# Side-chain replacements in a nanobody modelled against SixA

The starting design was a 123-residue nanobody that sat against the phosphohistidine phosphatase SixA from Verrucomicrobiota, using all three CDR loops and part of its framework. All structures and binding changes described here were predicted by computation, and none was checked by measurement.

Target sequence: MLLYLLRHANADTEAATDDARALSEKGRSQAEQVGRFCEAHEMHLSVVLTSPVRRAHETAVIVAEKMRAEWLVVPWLACGMHPEAALEELRAYRSHGSVMLVGHEPDFSQLAAHLLGLATATSLHVRKASLTLIDLGFFRAGAGCLQFSLPCKLM

Starting nanobody: EVQLVESGGGVVQPGGSLRLSCAASGFTLGDYFLYWYRQAAGIERELIAAITPEGLISYVDSVKGRFTISRDNSENTMYLQMNSLRAEDTGLYYCARYDGSSNSGGPPGIKIWGQGTLVTVSS

Structure prediction before any mutation:
């Protein structure tokens, strides 16, 4: 499985609740730039899975529409995702060649560290709207091979 | 007290239709992320549909085009319209509320479940 980790783009600070924070104008521009980058490099996504949190699913929809990929809101991608729980959920998608996850920090640095067999997630800097690709041969800890991790500004 | 109560399950022939209801009490249903799950015998619960407070709706591929999630905020109720039912749709159907991204003590997840309503698709 080619596993793409996309941290949600920049979000407004003002909202009724944290979960209701929408993408800022910068965040929408970042998500569009990620979508253009993926399209320009002919990245084929079988499905985009997103956190239910507004800033995450808005990021996911912008990218998925640009890529003409199907997308689904899943509860396990919300803030506080545990790496082993994510691995178990990903088994349902093992028939998909490429899957994008849209979610949060520190969840994605923790998941990436777990898949790569790193001692700590602090070795990874996952910025807003950054894209990380891991080739996951098996659905277990230490089985991932990092292909790239790019901040949006280098796209 | 926060509760979800499913109803509308039953026995139906292949190709038939059912409408499930999920009545909420103790909270305003339209303020939360809401889900439908199903569980076949001997299998883990599977997500089938989602609706956000903003009204964004998603479905898994196995039900897309056959099932429709909706909500009526005046009745504080979510619905699942199930059409073109197949034998593989047989199972216990749950509605669920996502309990916020700011959950301070545990992994993200659904902490509020209904009791379930049984759907049997058989000839």
């Amino acid at each position: 499985m080619l596993l793409y980790l996309l941290r949600h783009a920049n979000a407004d600070t003002e909202a009724a609740t944290d979960d209701a924070r929408a993408l800022s104008e910068k965040g929408r521009s970042q998500a569009e730039q990620v979508g253009r980058f993926c399209e320009a490099h002919e990245m084929h996504l079988s499905v985009v899975l997103t956190s239910p949190v507004r800033r995450a699913h808005e990021t996911a929809v912008i990218v998925a529409e640009k890529m003409r990929a199907e997308w689904l809101v899943v509860p396990w991608l919300a803030c506080g995702m545990h790496p082993e729980a994510a691995l178990e959920e990903l088994r349902a998608y093992r028939s998909h060649g490429s899957v994008m996850l849209v979610g949060h920090e520190p969840d994605f640095s923790q998941l990436a560290a777990h898949l790569l067999g790193l001692a700590t997630a602090t070795s990874l800097h996952v910025r807003k709207a950054s894209l990380t690709l891991i080739d996951l041969g098996f659905f277990r800890a230490g089985a991932g091979c990092l292909q790239f991790s790019l901040p949006c500004k280098l796209m | 007290e926060v509760q979800l109560v499913e109803s509308g399950g039953g026995v139906v022939q292949p190709g038939g239709s059912l409408r499930l209801s999920c009545a909420a009490s103790g909270f305003t249903l339209g303020d939360y992320f809401l889900y439908w799950y199903r569980q076949a015998a001997g299998i883990e619960r599977e997500l089938i549909a989602a609706i956000t407070p903003e009204g964004l709706i998603s479905y898994v591929d196995s039900v897309k085009g056959r099932f429709t999630i909706s909500r009526d905020n005046s009745e504080n109720t979510m619905y699942l319209q199930m059409n073109s039912l197949r034998a593989e749709d047989t199972g216990l159907y749950y509605c669920a509320r996502y309990d916020g991204s700011s959950n301070s003590g545990g992994p993200p997840g659904i902490k509020i479940w209904g009791q379930g309503t049984l759907v049997t698709v058989s000839s």

Residues are numbered sequentially along each chain, without an antibody numbering scheme. In CDR1, F33 lay against target P52 and V53, and Y35 against target P75. In CDR2, E54 met target R54, L56 covered target H57, V61 and W71, and S58 lay along the target's W71–V73 strand.

From CDR3, Y98, P108 and I110 gathered around the target stretch from P75 to M81. Framework residues L47 and V60 touched target V74 and L72 respectively, while K64 formed a salt bridge with target E70. Each new design was compared with its parent, the best design up to that point.

## 1. S58V

Scoring placed S58V far below the parent in predicted binding. The serine had rested against target W71 and L72 and hydrogen-bonded to the backbone of V73. Valine has no hydroxyl to offer that strand, which may explain why no reliable complex emerged.

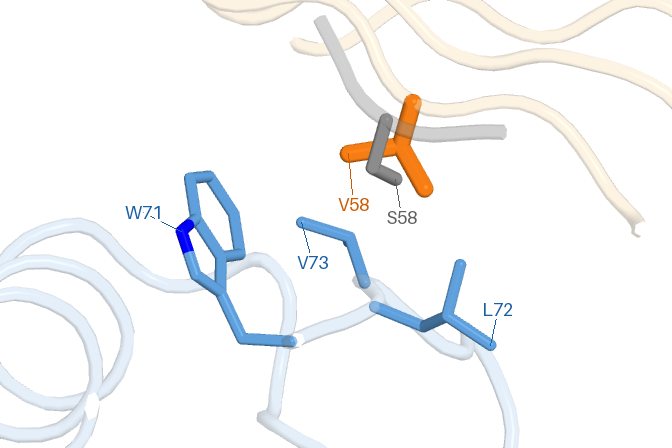
Binder S58V beside target W71, L72 and V73, with the old side chain gray, the new one orange and target residues blue. Only one of the repeated predictions is pictured each time, with dashes for its possible hydrogen bonds; some don't hold up in repeat predictions, and the text doesn't count them.

## 2. N103Y

When N103Y was introduced, the predicted complex was much weaker. This CDR3 asparagine had no lasting contact with the target, yet the tyrosine design could not be placed with confidence. The contacts do not explain the loss, though a change in loop shape is possible.

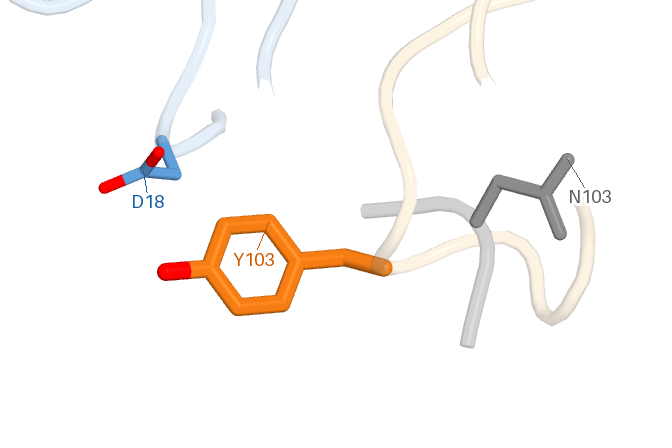
Binder N103Y with target D18.

## 3. S58M

The binder received S58M, and the outcome was a steep decline in computed binding. No dependable arrangement was found. Methionine is flexible where valine is branched, but both are larger than serine and nonpolar, suggesting that a hydrogen bond to target V73 mattered more than added hydrophobic surface.

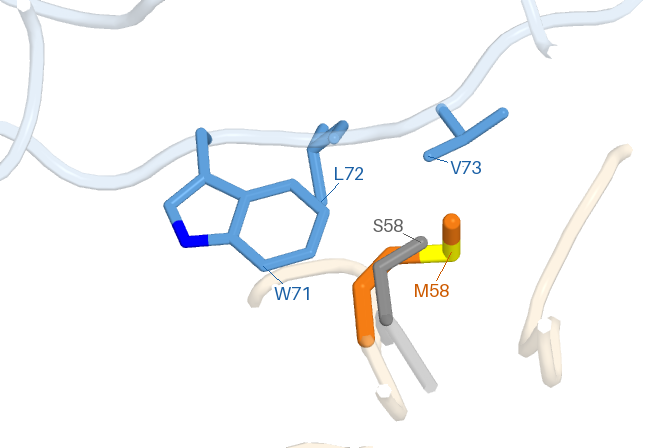
Binder S58M beside target W71, L72 and V73.

## 4. S101K

The prediction for S101K put it below the parent. This CDR3 serine had only grazed target D19, V53 and C79. Lysine could in principle pair with the aspartate, but modelling gave no trustworthy complex to support such a pairing.

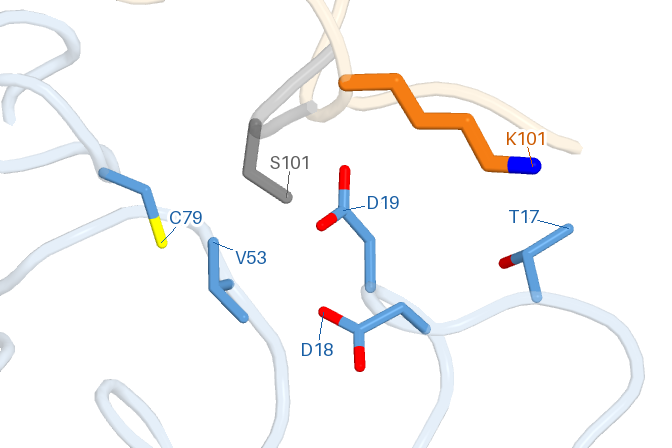
Binder S101K with target T17, D18, D19, V53 and C79.

## 5. Y98K

With Y98K in place, modelled binding was far weaker. The CDR3 tyrosine had leaned on target P75 and A78, whereas the lysine design had no well-defined position. Aromatic rings sit well against proline, and a flexible, charged chain was probably a poor substitute.

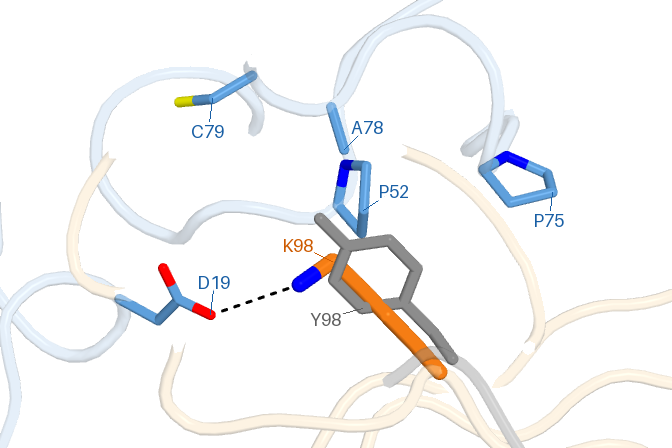
Binder Y98K with target P52, P75, A78 and C79.

## 6. Y98N

The next replacement was Y98N, which brought a large drop in predicted binding and left the binder's placement uncertain. A short neutral amide thus failed as lysine had, suggesting that target P75 and A78 favored the broad face of a ring.

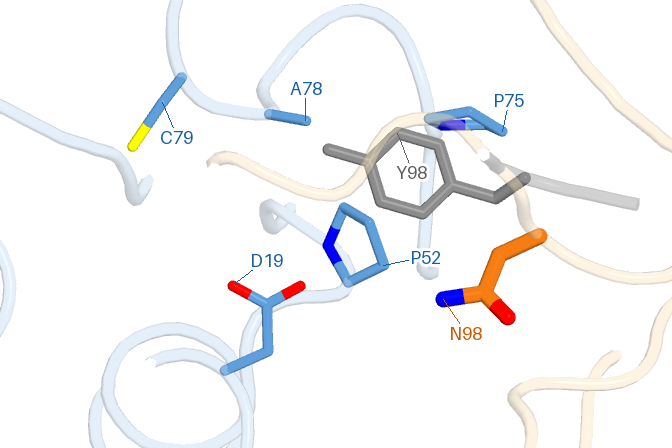
Binder Y98N with target P52, P75, A78 and C79.

## 7. S101F

S101F ranked below the parent in computed binding. Serine's glancing contacts with target D19, V53 and C79 gave way to a complex that could not be modelled reliably. Since both lysine and phenylalanine lost ground, this loop position may prefer a small residue.

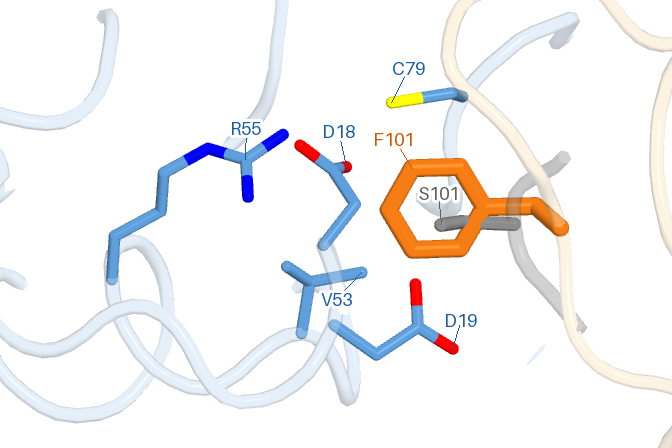
Binder S101F with target D18, D19, V53, R55 and C79.

## 8. P108S

Once P108S was introduced, the complex was predicted to be weaker. The CDR3 proline had touched target W76, A78, G80 and M81, and the serine design found no convincing fit. Serine offers less nonpolar surface and frees the backbone, and either effect could have contributed.

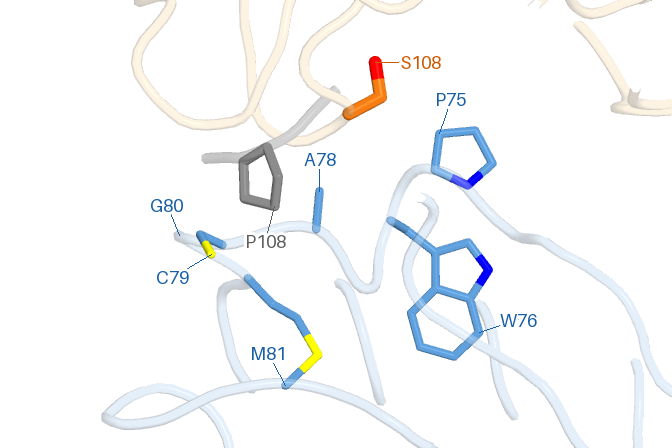
Binder P108S beside the target stretch from P75 to M81.

## 9. P53I

The replacement P53I was made in CDR2, and the outcome was a large improvement in predicted binding. Neither proline nor isoleucine kept a steady contact with the target. Elsewhere, however, binder F33 gained contact with target D19, binder A50 with target V73, and binder T52 with target P52, while binder P108 lost target G80 and M81.

The benefit therefore appeared indirect: removing proline's backbone constraint may have let neighboring residues settle against the target. This design became the parent.

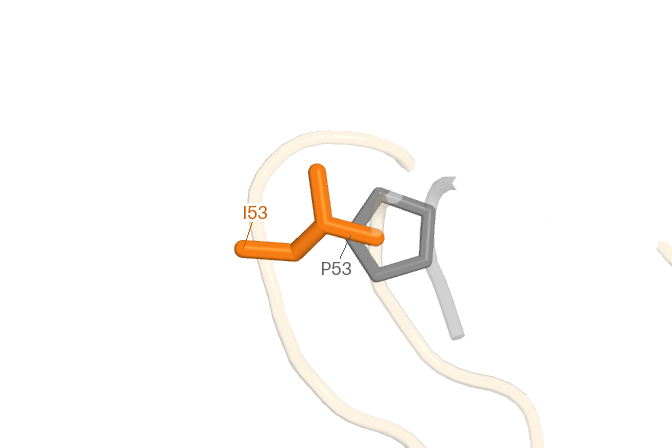
Binder P53I, with no target residue near enough to be drawn.

## 10. T52Y

Scoring put T52Y below the new parent in predicted binding. The CDR2 threonine had contacted target P52, H57 and V73. Tyrosine kept P52 and V73 but lost H57, and the binder shifted.

Binder D31 gained a backbone hydrogen bond with target T17, binder I53 reached target D19, and binder L47 moved from target V74 to P75. Meanwhile, binder Y35 and A50 lost target P75 and V73 respectively. The larger ring probably displaced a fit that the new contacts could not make up for.

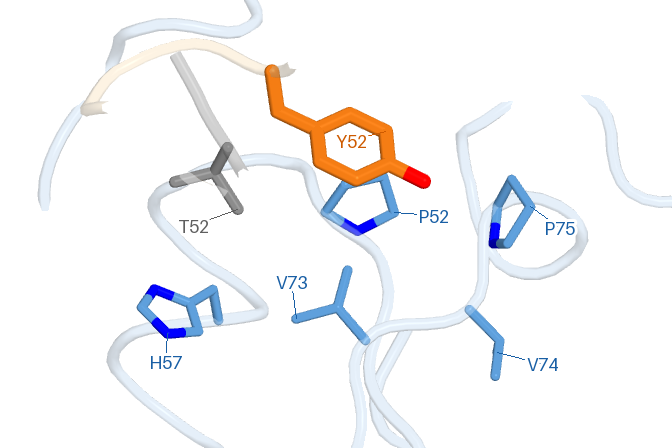
Binder T52Y with target P52, H57, V73, V74 and P75.

## 11. Y35F

When Y35F was introduced, the modelled complex was tighter. The CDR1 tyrosine had touched target P75, while phenylalanine touched both P75 and P52. Dropping the hydroxyl probably suited the nonpolar space between these two target prolines. F35 was carried forward with I53.

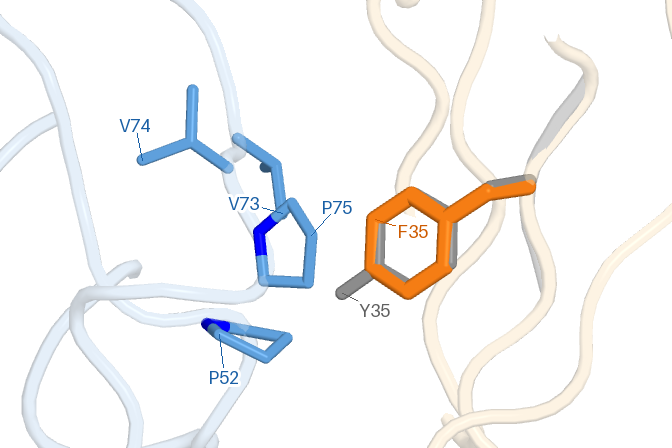
Binder Y35F with target P52, V73, V74 and P75.

## 12. S58G

The parent received S58G, and expected binding fell sharply. Serine had lain against target W71, L72 and V73, still bonded to the V73 backbone, but glycine yielded no credible complex. Because glycine adds no bulk, crowding alone seemed unlikely to explain the losses at this position.

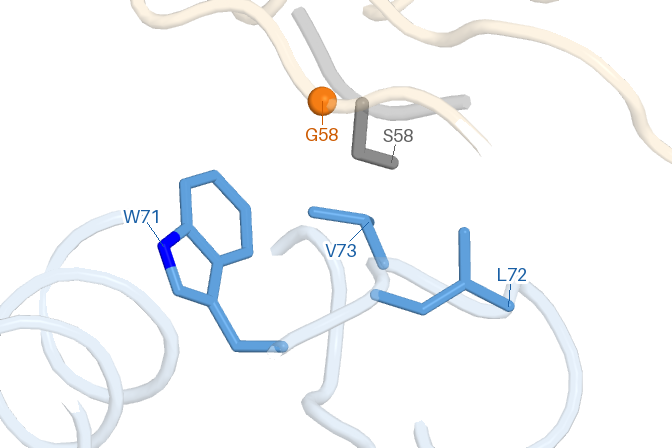
Binder S58G beside target W71, L72 and V73.

## 13. E54T

The calculation placed E54T far below the parent. Both glutamate and threonine at this CDR2 position touched target R54 and hydrogen-bonded to target H57, so the contacts do not account for the difference. Losing a negative charge near the arginine is a plausible cause.

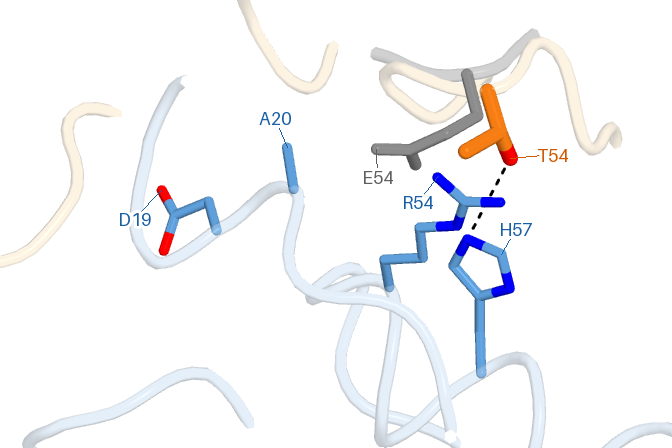
Binder E54T with target D19, A20, R54 and H57.

## 14. E54D

With E54D introduced, the predicted complex was tighter. Aspartate kept the contact with target R54 and the hydrogen bond to target H57, and added a salt bridge with R54. The shorter chain apparently positioned its charge well enough to outweigh the nearby negative charge of target E58. D54 joined I53 and F35 in the parent.

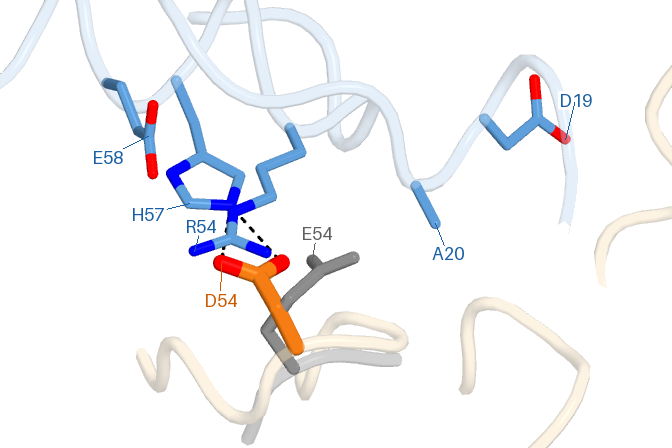
Binder E54D with target D19, A20, R54, H57 and E58.

## 15. S58V

S58V was made again, now on the updated parent, and the outcome was a large decline in computed binding. Without the serine's hold on the target's W71–V73 strand, the binder again had no reliable placement. Gains elsewhere had apparently not made the hydrogen bond dispensable.

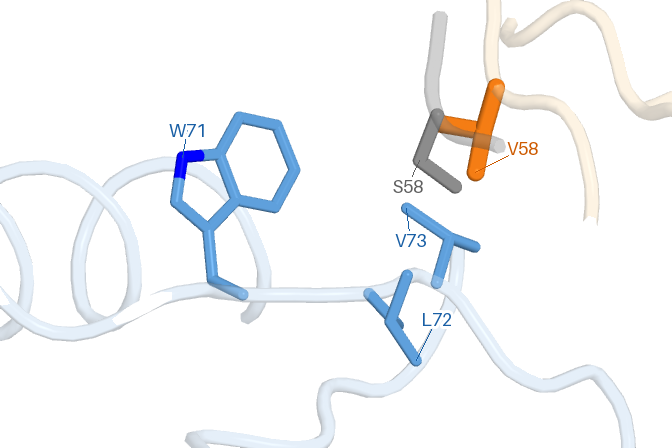
Binder S58V with target W71, L72 and V73.

## 16. G100A

G100A scored about level with the parent in predicted binding. The CDR3 glycine had just brushed target D19. Alanine made no persistent contact, and binder F35 lost its contact with target P52. The added methyl seemed tolerated but brought no advantage, so glycine stayed.

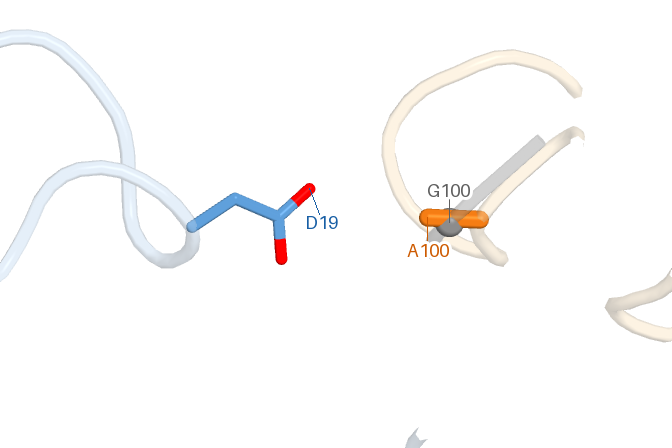
Binder G100A with target D19.

## 17. F33R

When F33R was introduced, the modelled complex was much weaker. The CDR1 phenylalanine had covered target D19, P52 and V53. Arginine kept the first two, adding a salt bridge with D19 and a hydrogen bond to the P52 backbone, but lost V53. These polar bonds probably could not repay the lost ring packing and the cost of stripping water from charged groups.

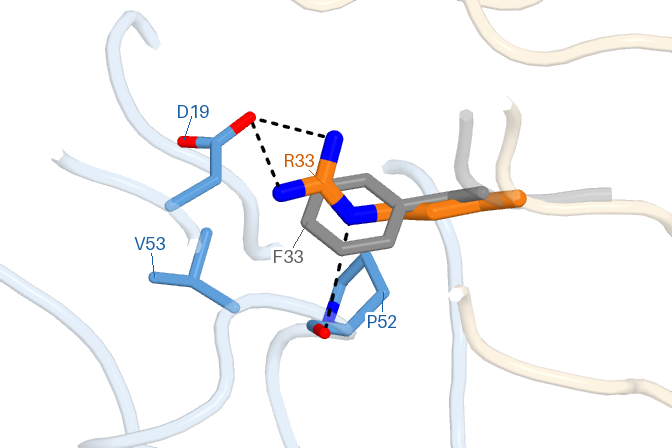
Binder F33R with target D19, P52 and V53.

## The resulting design and the target's preferences

The best design carried Y35F, P53I and E54D. It was predicted to bind far better than the start, with a confidently modelled interface.

Final nanobody: EVQLVESGGGVVQPGGSLRLSCAASGFTLGDYFLFWYRQAAGIERELIAAITIDGLISYVDSVKGRFTISRDNSENTMYLQMNSLRAEDTGLYYCARYDGSSNSGGPPGIKIWGQGTLVTVSS

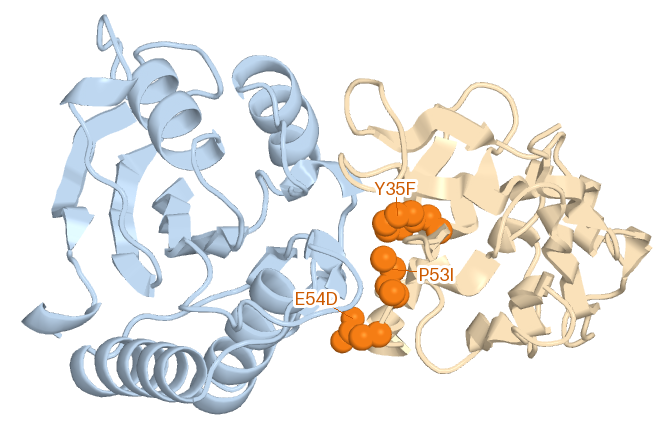
The whole final complex, with the target pale blue, the binder pale orange and side chains that differ from the start as orange spheres.

The predictions favored aromatic rings at binder positions 33, 35 and 98, set against the largely nonpolar surface of target P52, V53, P75 and A78, with phenylalanine preferred to tyrosine at 35. They also favored two polar anchors: binder S58, bonded to the backbone of target V73, and a short acidic side chain at binder position 54, facing target R54 and H57. In the same binder loop, threonine did better than tyrosine at 52, and isoleucine better than proline at 53. Binder L47, A50, L56, V60, K64 and I110 also lined the interface, but were never varied.

The predictions argued against removing the hydroxyl at binder position 58 or the charge at 54, exchanging the rings at 33 and 98 for charged or small polar side chains, and adding bulk at 52, 101 or 103. Proline was preferred to serine at binder position 108 in the starting design, although it no longer made a steady target contact in the final one.